Scientist: The target is a TonB-dependent receptor plug domain, and the binder is a nanobody, each numbered sequentially along its chain.

Target sequence: MKARTLLISLLFISSGVMAQVADDDPVYVLDSVVVNQAAIGQVSPDRIGVITIAKGSKAVLKYGSQAENGVVYIETKPFARKRVNVLLSQESPAYDSLLRKYGSDSSFYFIVNGKPVTPTNETGLMTIDRKTFRSVRVISDKEVQDKYQVMDRKAGIVITSSED

Starting nanobody: QVQLVESGGGLVQPGGSLRLSCAASGRGSSLSNFAILAWFRQAPGQGLEAVATIYTFIGQTYYADSVKGRFTISRDNSKNTLYLQMNSLRAEDTAVYYCAARRQRRNQYDYWGQGTLVTVSS

Folding the sequences together gives this model.
Amino acid sequence: MKARTLLISLLFISSGVMAQVADDDPVYVLDSVVVNQAAIGQVSPDRIGVITIAKGSKAVLKYGSQAENGVVYIETKPFARKRVNVLLSQESPAYDSLLRKYGSDSSFYFIVNGKPVTPTNETGLMTIDRKTFRSVRVISDKEVQDKYQVMDRKAGIVITSSED
Amino acid sequence: QVQLVESGGGLVQPGGSLRLSCAASGRGSSLSNFAILAWFRQAPGQGLEAVATIYTFIGQTYYADSVKGRFTISRDNSKNTLYLQMNSLRAEDTAVYYCAARRQRRNQYDYWGQGTLVTVSS
Repeated sequence: MKARTLLISLLFISSGVMAQVADDDPVYVLDSVVVNQAAIGQVSPDRIGVITIAKGSKAVLKYGSQAENGVVYIETKPFARKRVNVLLSQESPAYDSLLRKYGSDSSFYFIVNGKPVTPTNETGLMTIDRKTFRSVRVISDKEVQDKYQVMDRKAGIVITSSED
Repeated sequence: QVQLVESGGGLVQPGGSLRLSCAASGRGSSLSNFAILAWFRQAPGQGLEAVATIYTFIGQTYYADSVKGRFTISRDNSKNTLYLQMNSLRAEDTAVYYCAARRQRRNQYDYWGQGTLVTVSS
């Protein structure tokens, strides 16, 4: 995948244009927008939340024949978090009410498959989608304090998913 | 089990060059199976610093400002090996160097080598 196509940039009538380089690259999708490789290069590794590499006929149906080389989905951390919040609000009126009351999820304590979510390991939360989601339950700030010894959180959000 | 093993460290003079290697082995260890490969270093009494990073799917590289222009990350998929070419070495480059790998759908490096010591002295 890293190797460049062996197409030779020979002299053409439009010698300053490299349009004839074969595009063996996959489709790149950054935060739901199809982009070129240069746009991906502008995103530093520490800002990326989720990278998913997909192949197969479903990708071709959605993105056309270039997706025969695969699709690389890249989500930034804020984008991935917003996507998950939309999902949780749709699945839980209680969560939706909390999110609307507080304006953001910053005061919530997330637990995914029994593991608390930390600033250095948000993978369990950011990778949840409709395919992997199983359940969400809201617990009180008292239960968070009693069970996890964590203060200053307005609620706990207990999620189960089937993701690996 | 994926294993990463660094080699190529040692004692080198200021201004010198050294190439580190990180050989990957085990089930599922092909470098193309990881989304991000990186070199980190840790000087005595310091935290880990990401030195050089490569996105495997496009070949894009990133470098810490302290090493930009002097260090080059690269890989050879046929040898399943990640490299760090270090040129114009300085005393402050003295550290244990680690290779690390991050799969897709992860926001952390789950695979680490044991490290190789680079000493830049005299």

Where do they meet?

Colleague: Every structure and outcome here is computed rather than measured. The nanobody's CDR2 loop lies along target residues Gln37 to Pro45, and CDR1 touches target Ile51. CDR3 spans the strand carrying Ile51 and a helical stretch around target Thr123.

Scientist: Does the first step, F57N, make the nanobody bind better?

Colleague: No, predicted binding is far worse. Binder Phe57 rests against target Ile40, Ile51, Val72 and Ile74. A small, polar asparagine probably suits that greasy patch poorly, though the variant cannot be placed reliably.

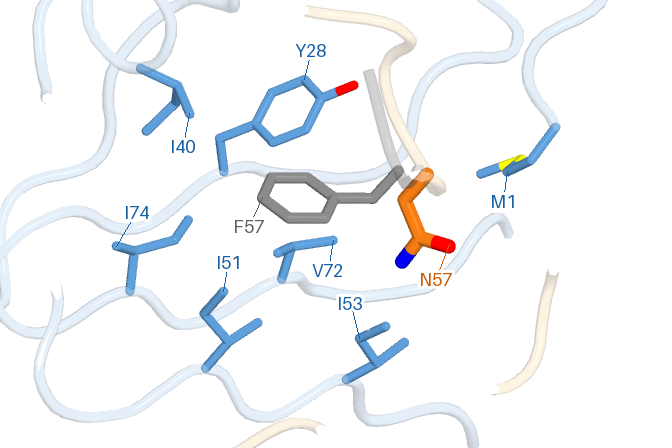
F57N laid onto the earlier pose near target Ile40, Ile51, Val72 and Ile74, with the old side chain gray, the new orange and target residues blue. In every panel, a dashed line is a polar contact in that particular model; the description keeps to bonds found in a majority of the models.

Scientist: Should A35I+Q60T be considered a gain-of-binding variant?

Colleague: No, it is predicted to be about neutral. Binder position 35 still touches target Ile51, and position 60 still touches target Gly41. The starting design remains the current lead.

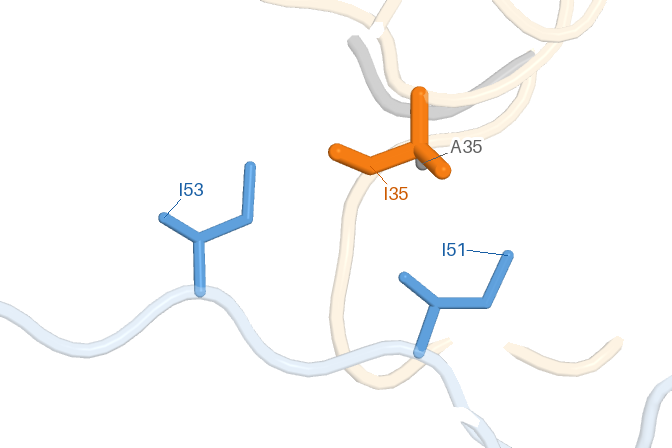
A35I beside target Ile51 and Ile53.

Scientist: Is binding preserved, improved or reduced following N107T?

Colleague: Greatly improved in the prediction, so this becomes the current lead. Threonine keeps asparagine's hydrogen bonds to target Glu122 and Thr123 and its packing against Met126, while adding Gly49. Its branched shape may fit more snugly between strand and helix. Binder Arg102 also gains a hydrogen bond to target Gly49's backbone, and binder Gln108 one to Thr123.

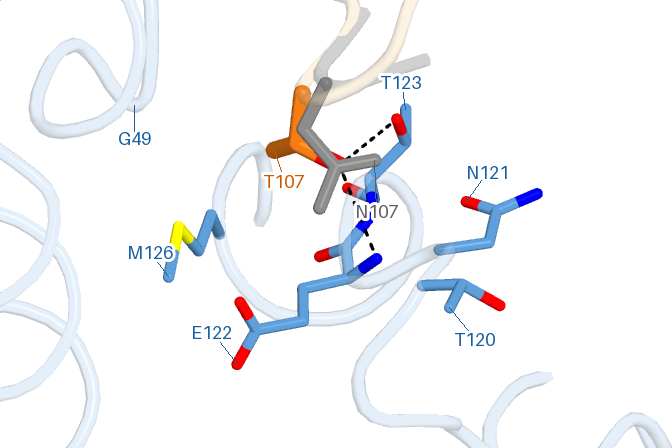
N107T among target Gly49, Glu122, Thr123 and Met126.

Scientist: Would you expect R105L to destabilise the complex?

Colleague: Yes, it is likely destabilised, so arginine stays. The backbone hydrogen bond with target Ile51 survives, but leucine has no polar tip to replace arginine's bonds to target Thr52 and Thr127, and it loses the packing against Thr127.

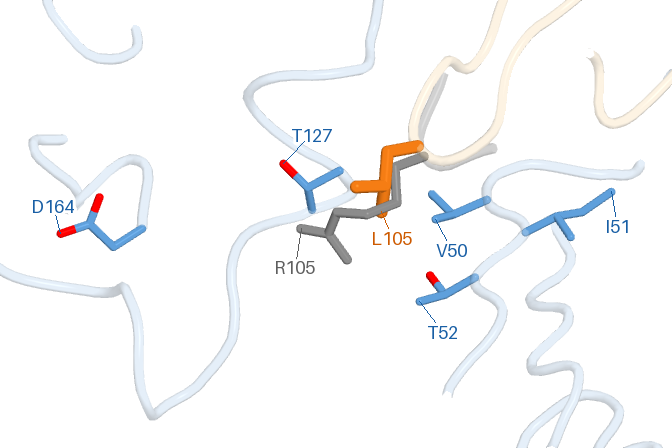
R105L near target Ile51, Thr52 and Thr127.

Scientist: What is the impact of Y55F+T107Y on binding strength?

Colleague: Computed strength falls sharply, and the pair is dropped. Without its hydroxyl, binder residue 55 loses its bond to target Val43's backbone, and it also leaves Pro45. Binder Tyr107 reaches more residues but gives up threonine's side-chain bonds to target Glu122 and Thr123. Either loss could matter.

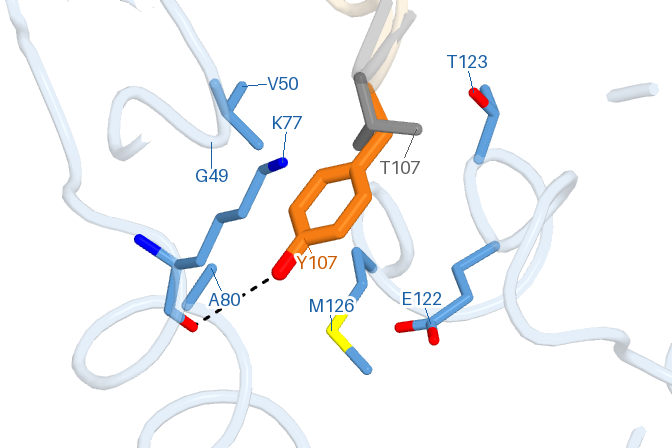
T107Y among target Val50, Lys77, Glu122 and Thr123.

Scientist: Frankly, is Q104Y+R106H bad news for binding?

Colleague: No, predicted binding rises, and both edits join the current lead. Binder Tyr104 gives up glutamine's hydrogen bond to target Ile53's backbone but lies against both Ile51 and Ile53. Binder His106 touches target Thr123, as arginine did. A ring covering the hydrophobic strand plausibly helps, though this step doesn't separate the edits.

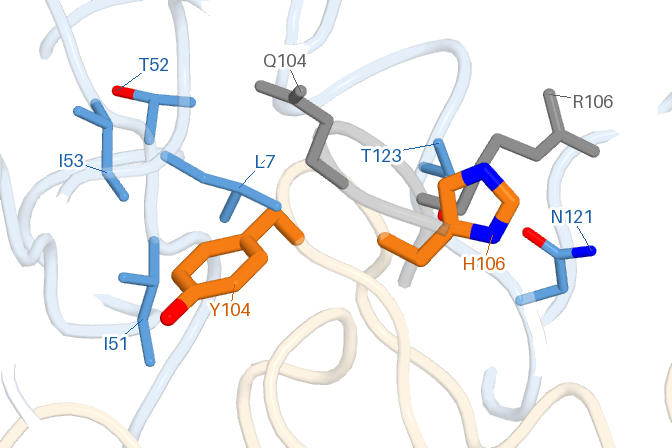
Q104Y+R106H near target Ile51, Ile53 and Thr123.

Scientist: Quick question: does I36R improve binding?

Colleague: No, modelled binding is far worse, so isoleucine stays. Binder Ile36 leans on target Ile51, where a long, charged side chain is probably hard to accommodate. No dependable pose emerges to confirm that.

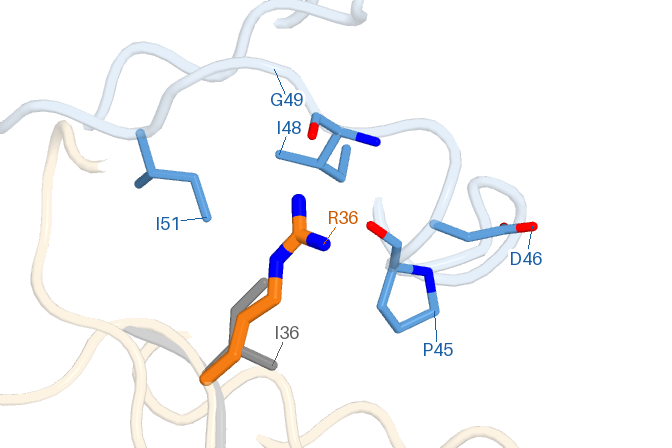
I36R laid onto the earlier pose near target Ile48, Gly49 and Ile51.

Scientist: Does Y62N+Y104F count as a gain of binding?

Colleague: No, expected binding is about the same, and the current lead stands. Binder Phe104 keeps both target isoleucines, suggesting the hydroxyl is dispensable. Binder Asn62 retains only target Pro45, losing tyrosine's bonds to the backbone from Gly41 to Val43. The contacts don't explain why that costs so little.

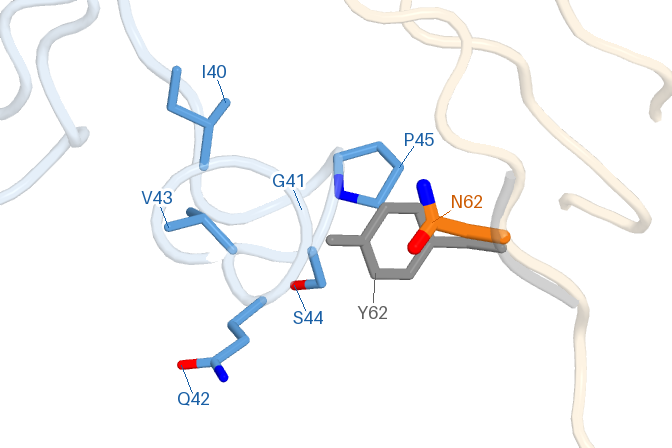
Y62N beside target Gly41 through Pro45.

Scientist: Does R102G+T107R preserve, improve or reduce binding?

Colleague: It greatly reduces predicted binding, and neither edit is kept. Glycine removes binder Arg102's bonds to the backbone of target Ile48 and Gly49. Binder Arg107 trades threonine's whole network for a contact with target Gly124. The nanobody shifts, perhaps because two anchors go at once.

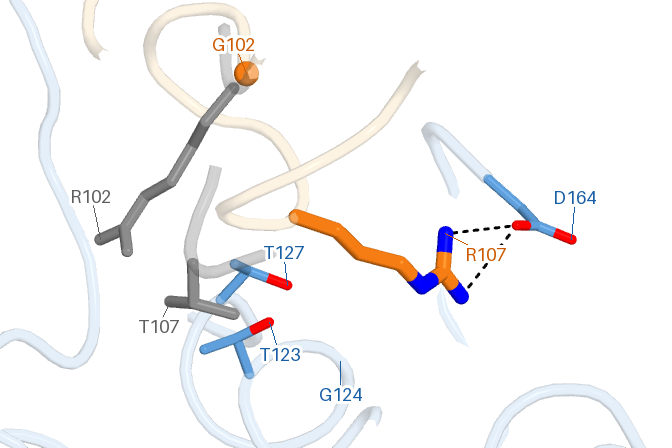
R102G+T107R near target Thr123, Gly124 and Thr127, with the old binder laid onto the new pose.

Scientist: Would S32K+H106S destabilise the complex?

Colleague: No, it is likely stabilised, and both edits are carried forward. Binder position 32 has no lasting target contact before or after. Binder Ser106 only grazes target Gly49, Val50 and Thr123, whereas histidine sat against Thr123. Binder Tyr55 picks up target Ile40, but the contacts give no clear cause for the gain.

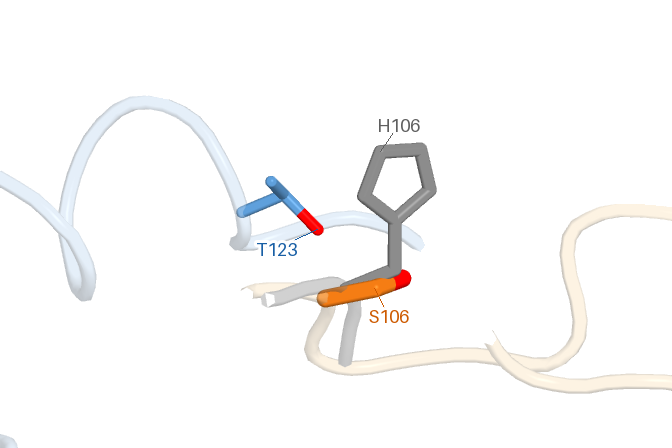
H106S beside target Thr123.

Scientist: How does I58L+Y62T affect binding strength?

Colleague: Predicted strength decreases, so the pair is set aside. Binder Leu58 keeps isoleucine's contacts with target Tyr28, Gln37 and Ile40. Binder Thr62 loses the bonds to target Gly41 and Val43, touching only Pro45. Asn62 had similar losses in a neutral pair, so those bonds alone may not explain this.

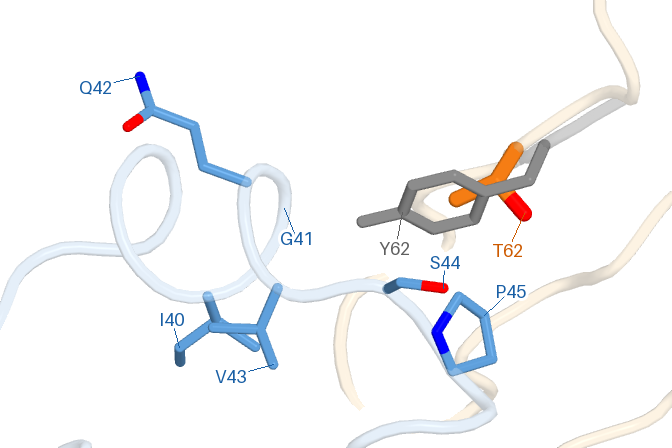
Y62T beside target Gly41 through Pro45.

Scientist: Is Y55R+T107S bad news?

Colleague: Yes, computed binding suffers badly, and the current lead holds. Binder Arg55 still bonds to the target backbone but loses the ring's packing against Ile40 and Ile48. Binder Ser107 keeps threonine's hydrogen bonds but, lacking its methyl group, no longer packs against target Thr123 or Met126. Hydrogen bonds alone seem insufficient.

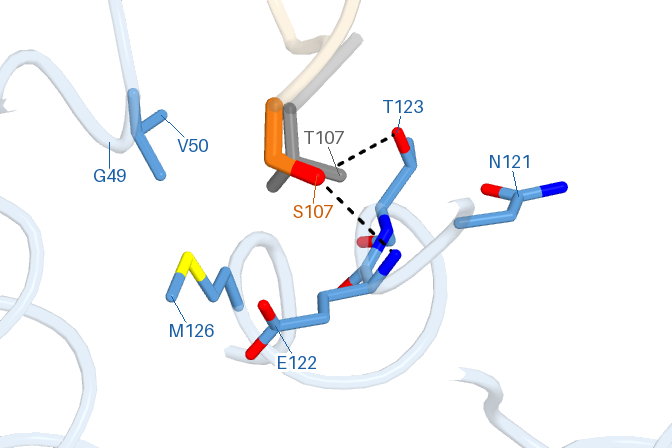
T107S among target Glu122, Thr123 and Met126.

Scientist: Does Y55H make it bind better?

Colleague: No, it is predicted to bind worse, so tyrosine stays. Histidine keeps target Pro45 and Ile48 but loses Ile40 and the backbone bonds to Val43 and Ser44. The shorter ring probably cannot reach them all.

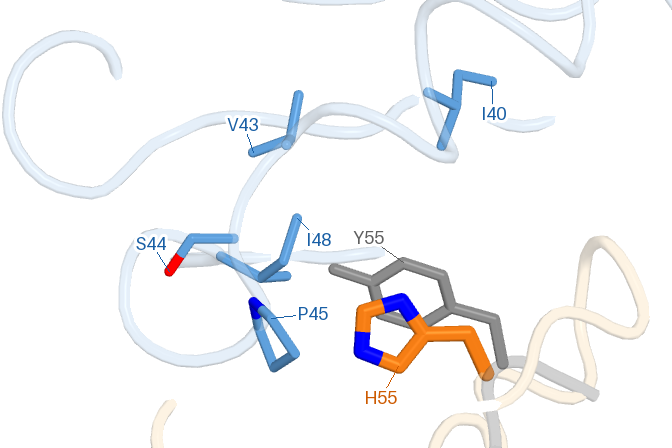
Y55H among target Ile40, Val43, Ser44, Pro45 and Ile48.

Scientist: Is Y104I a gain-of-binding variant?

Colleague: No, it shows a large predicted loss and is dropped. Isoleucine still touches target Ile51 and Ile53, but binder Ala35 and Ile36 both lose Ile51. Since phenylalanine was tolerated in a pair, a flat ring may let CDR1 settle where a branched side chain doesn't.

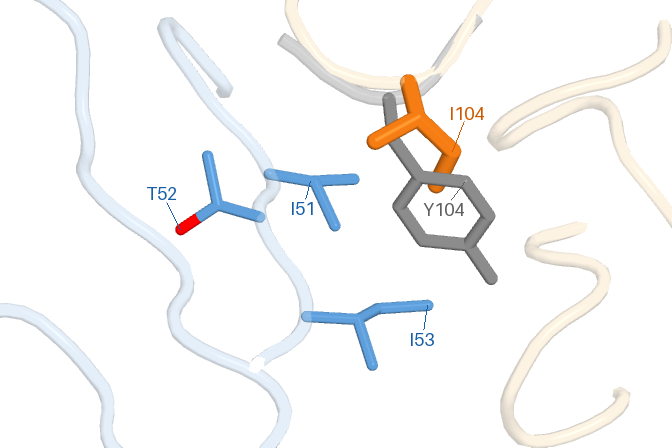
Y104I beside target Ile51, Thr52 and Ile53.

Scientist: Is binding preserved, improved or reduced with R102N+T107S?

Colleague: Reduced, by prediction, so neither is kept. Binder Asn102 seems too short to reach the backbone of target Ile48 and Gly49. Binder Ser107 still bonds to target Thr123 but loses Glu122, and binder Gln108 loses its bond to Thr123. Either edit could be responsible.

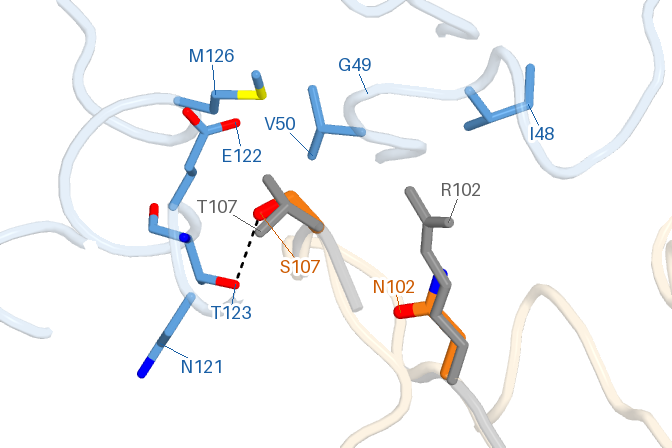
R102N+T107S near target Ile48, Gly49, Glu122 and Thr123.

Scientist: Would you expect R105L to destabilise the complex when made on the current lead?

Colleague: Yes, it is again likely destabilised, and arginine stays. Here binder Arg105's side chain simply rests against target Thr52 and Thr127, and leucine keeps only Thr52. Losing Thr127 is common to both steps, so reach may matter more than side-chain hydrogen bonds.

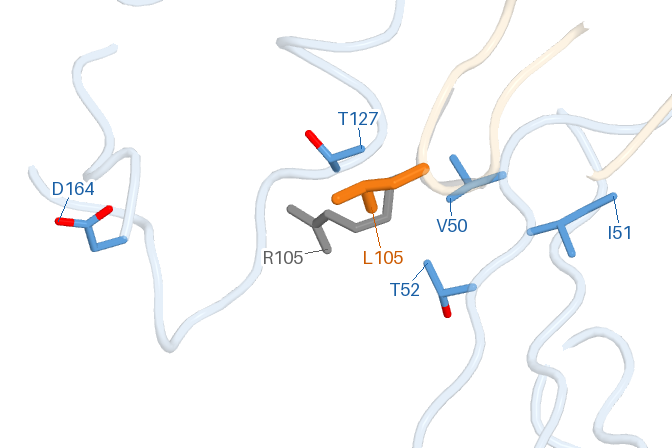
R105L beside target Thr52 and Thr127.

Scientist: What does I58E+R105M do to binding strength?

Colleague: Modelled strength decreases, so the pair is not kept. Binder Met105 retains arginine's contacts, though not its charge. Binder Glu58 loses target Gln37 and puts a carboxylate beside target Tyr28 and Ile40, which is probably unfavorable. The two effects cannot be separated.

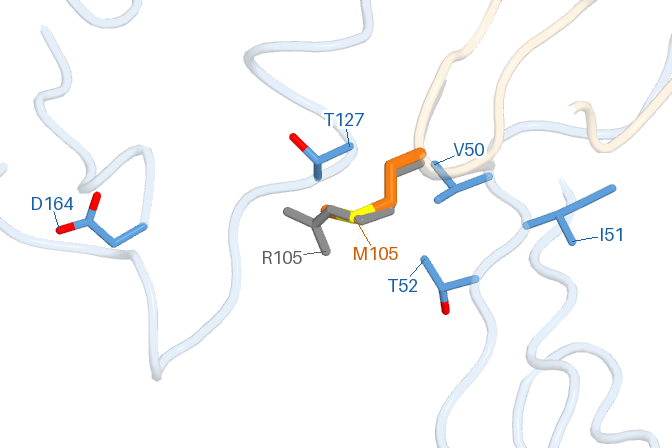
R105M near target Ile51, Thr52 and Thr127.

Scientist: Which design ranks best overall?

Colleague: The one carrying S32K+Q104Y+R106S+N107T relative to the start. It is predicted to bind far better, with a confidently modelled interface.

Its sequence: QVQLVESGGGLVQPGGSLRLSCAASGRGSSLKNFAILAWFRQAPGQGLEAVATIYTFIGQTYYADSVKGRFTISRDNSKNTLYLQMNSLRAEDTAVYYCAARRYRSTQYDYWGQGTLVTVSS

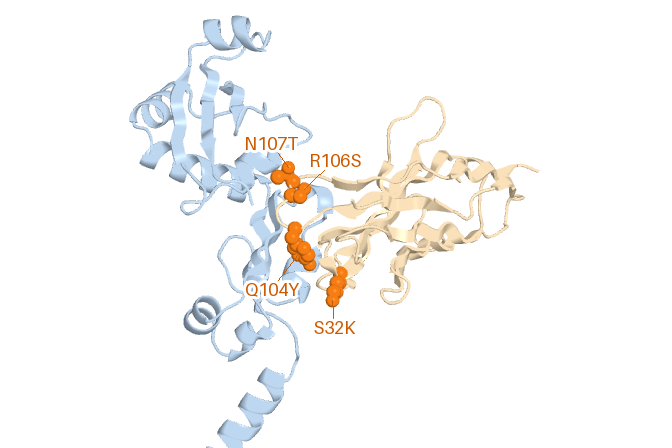
The whole final complex, target pale blue and binder pale orange, with side chains that differ from the start as orange spheres.

Scientist: So what does this target want from a binder?

Colleague: The predictions favor hydrophobic cover for the target patch around Ile40, Ile51 and Ile53. The binder supplies it with Ile36, Phe57, an aromatic ring at 104 and probably Ile58, while Tyr55 both packs and bonds to the target backbone.

In CDR3, they favor a compact, hydrogen-bonding threonine at 107 against the target helix, and arginine's reach at 105 and probably 102. Binder Lys32 and Ser106 are supported only as a pair, and the need for Tyr62 is uncertain.

They argue against arginine at 36, asparagine at 57, histidine at 55, isoleucine at 104 and leucine at 105. Bulky residues or serine at 107 also look worth avoiding, though that evidence comes only from paired edits.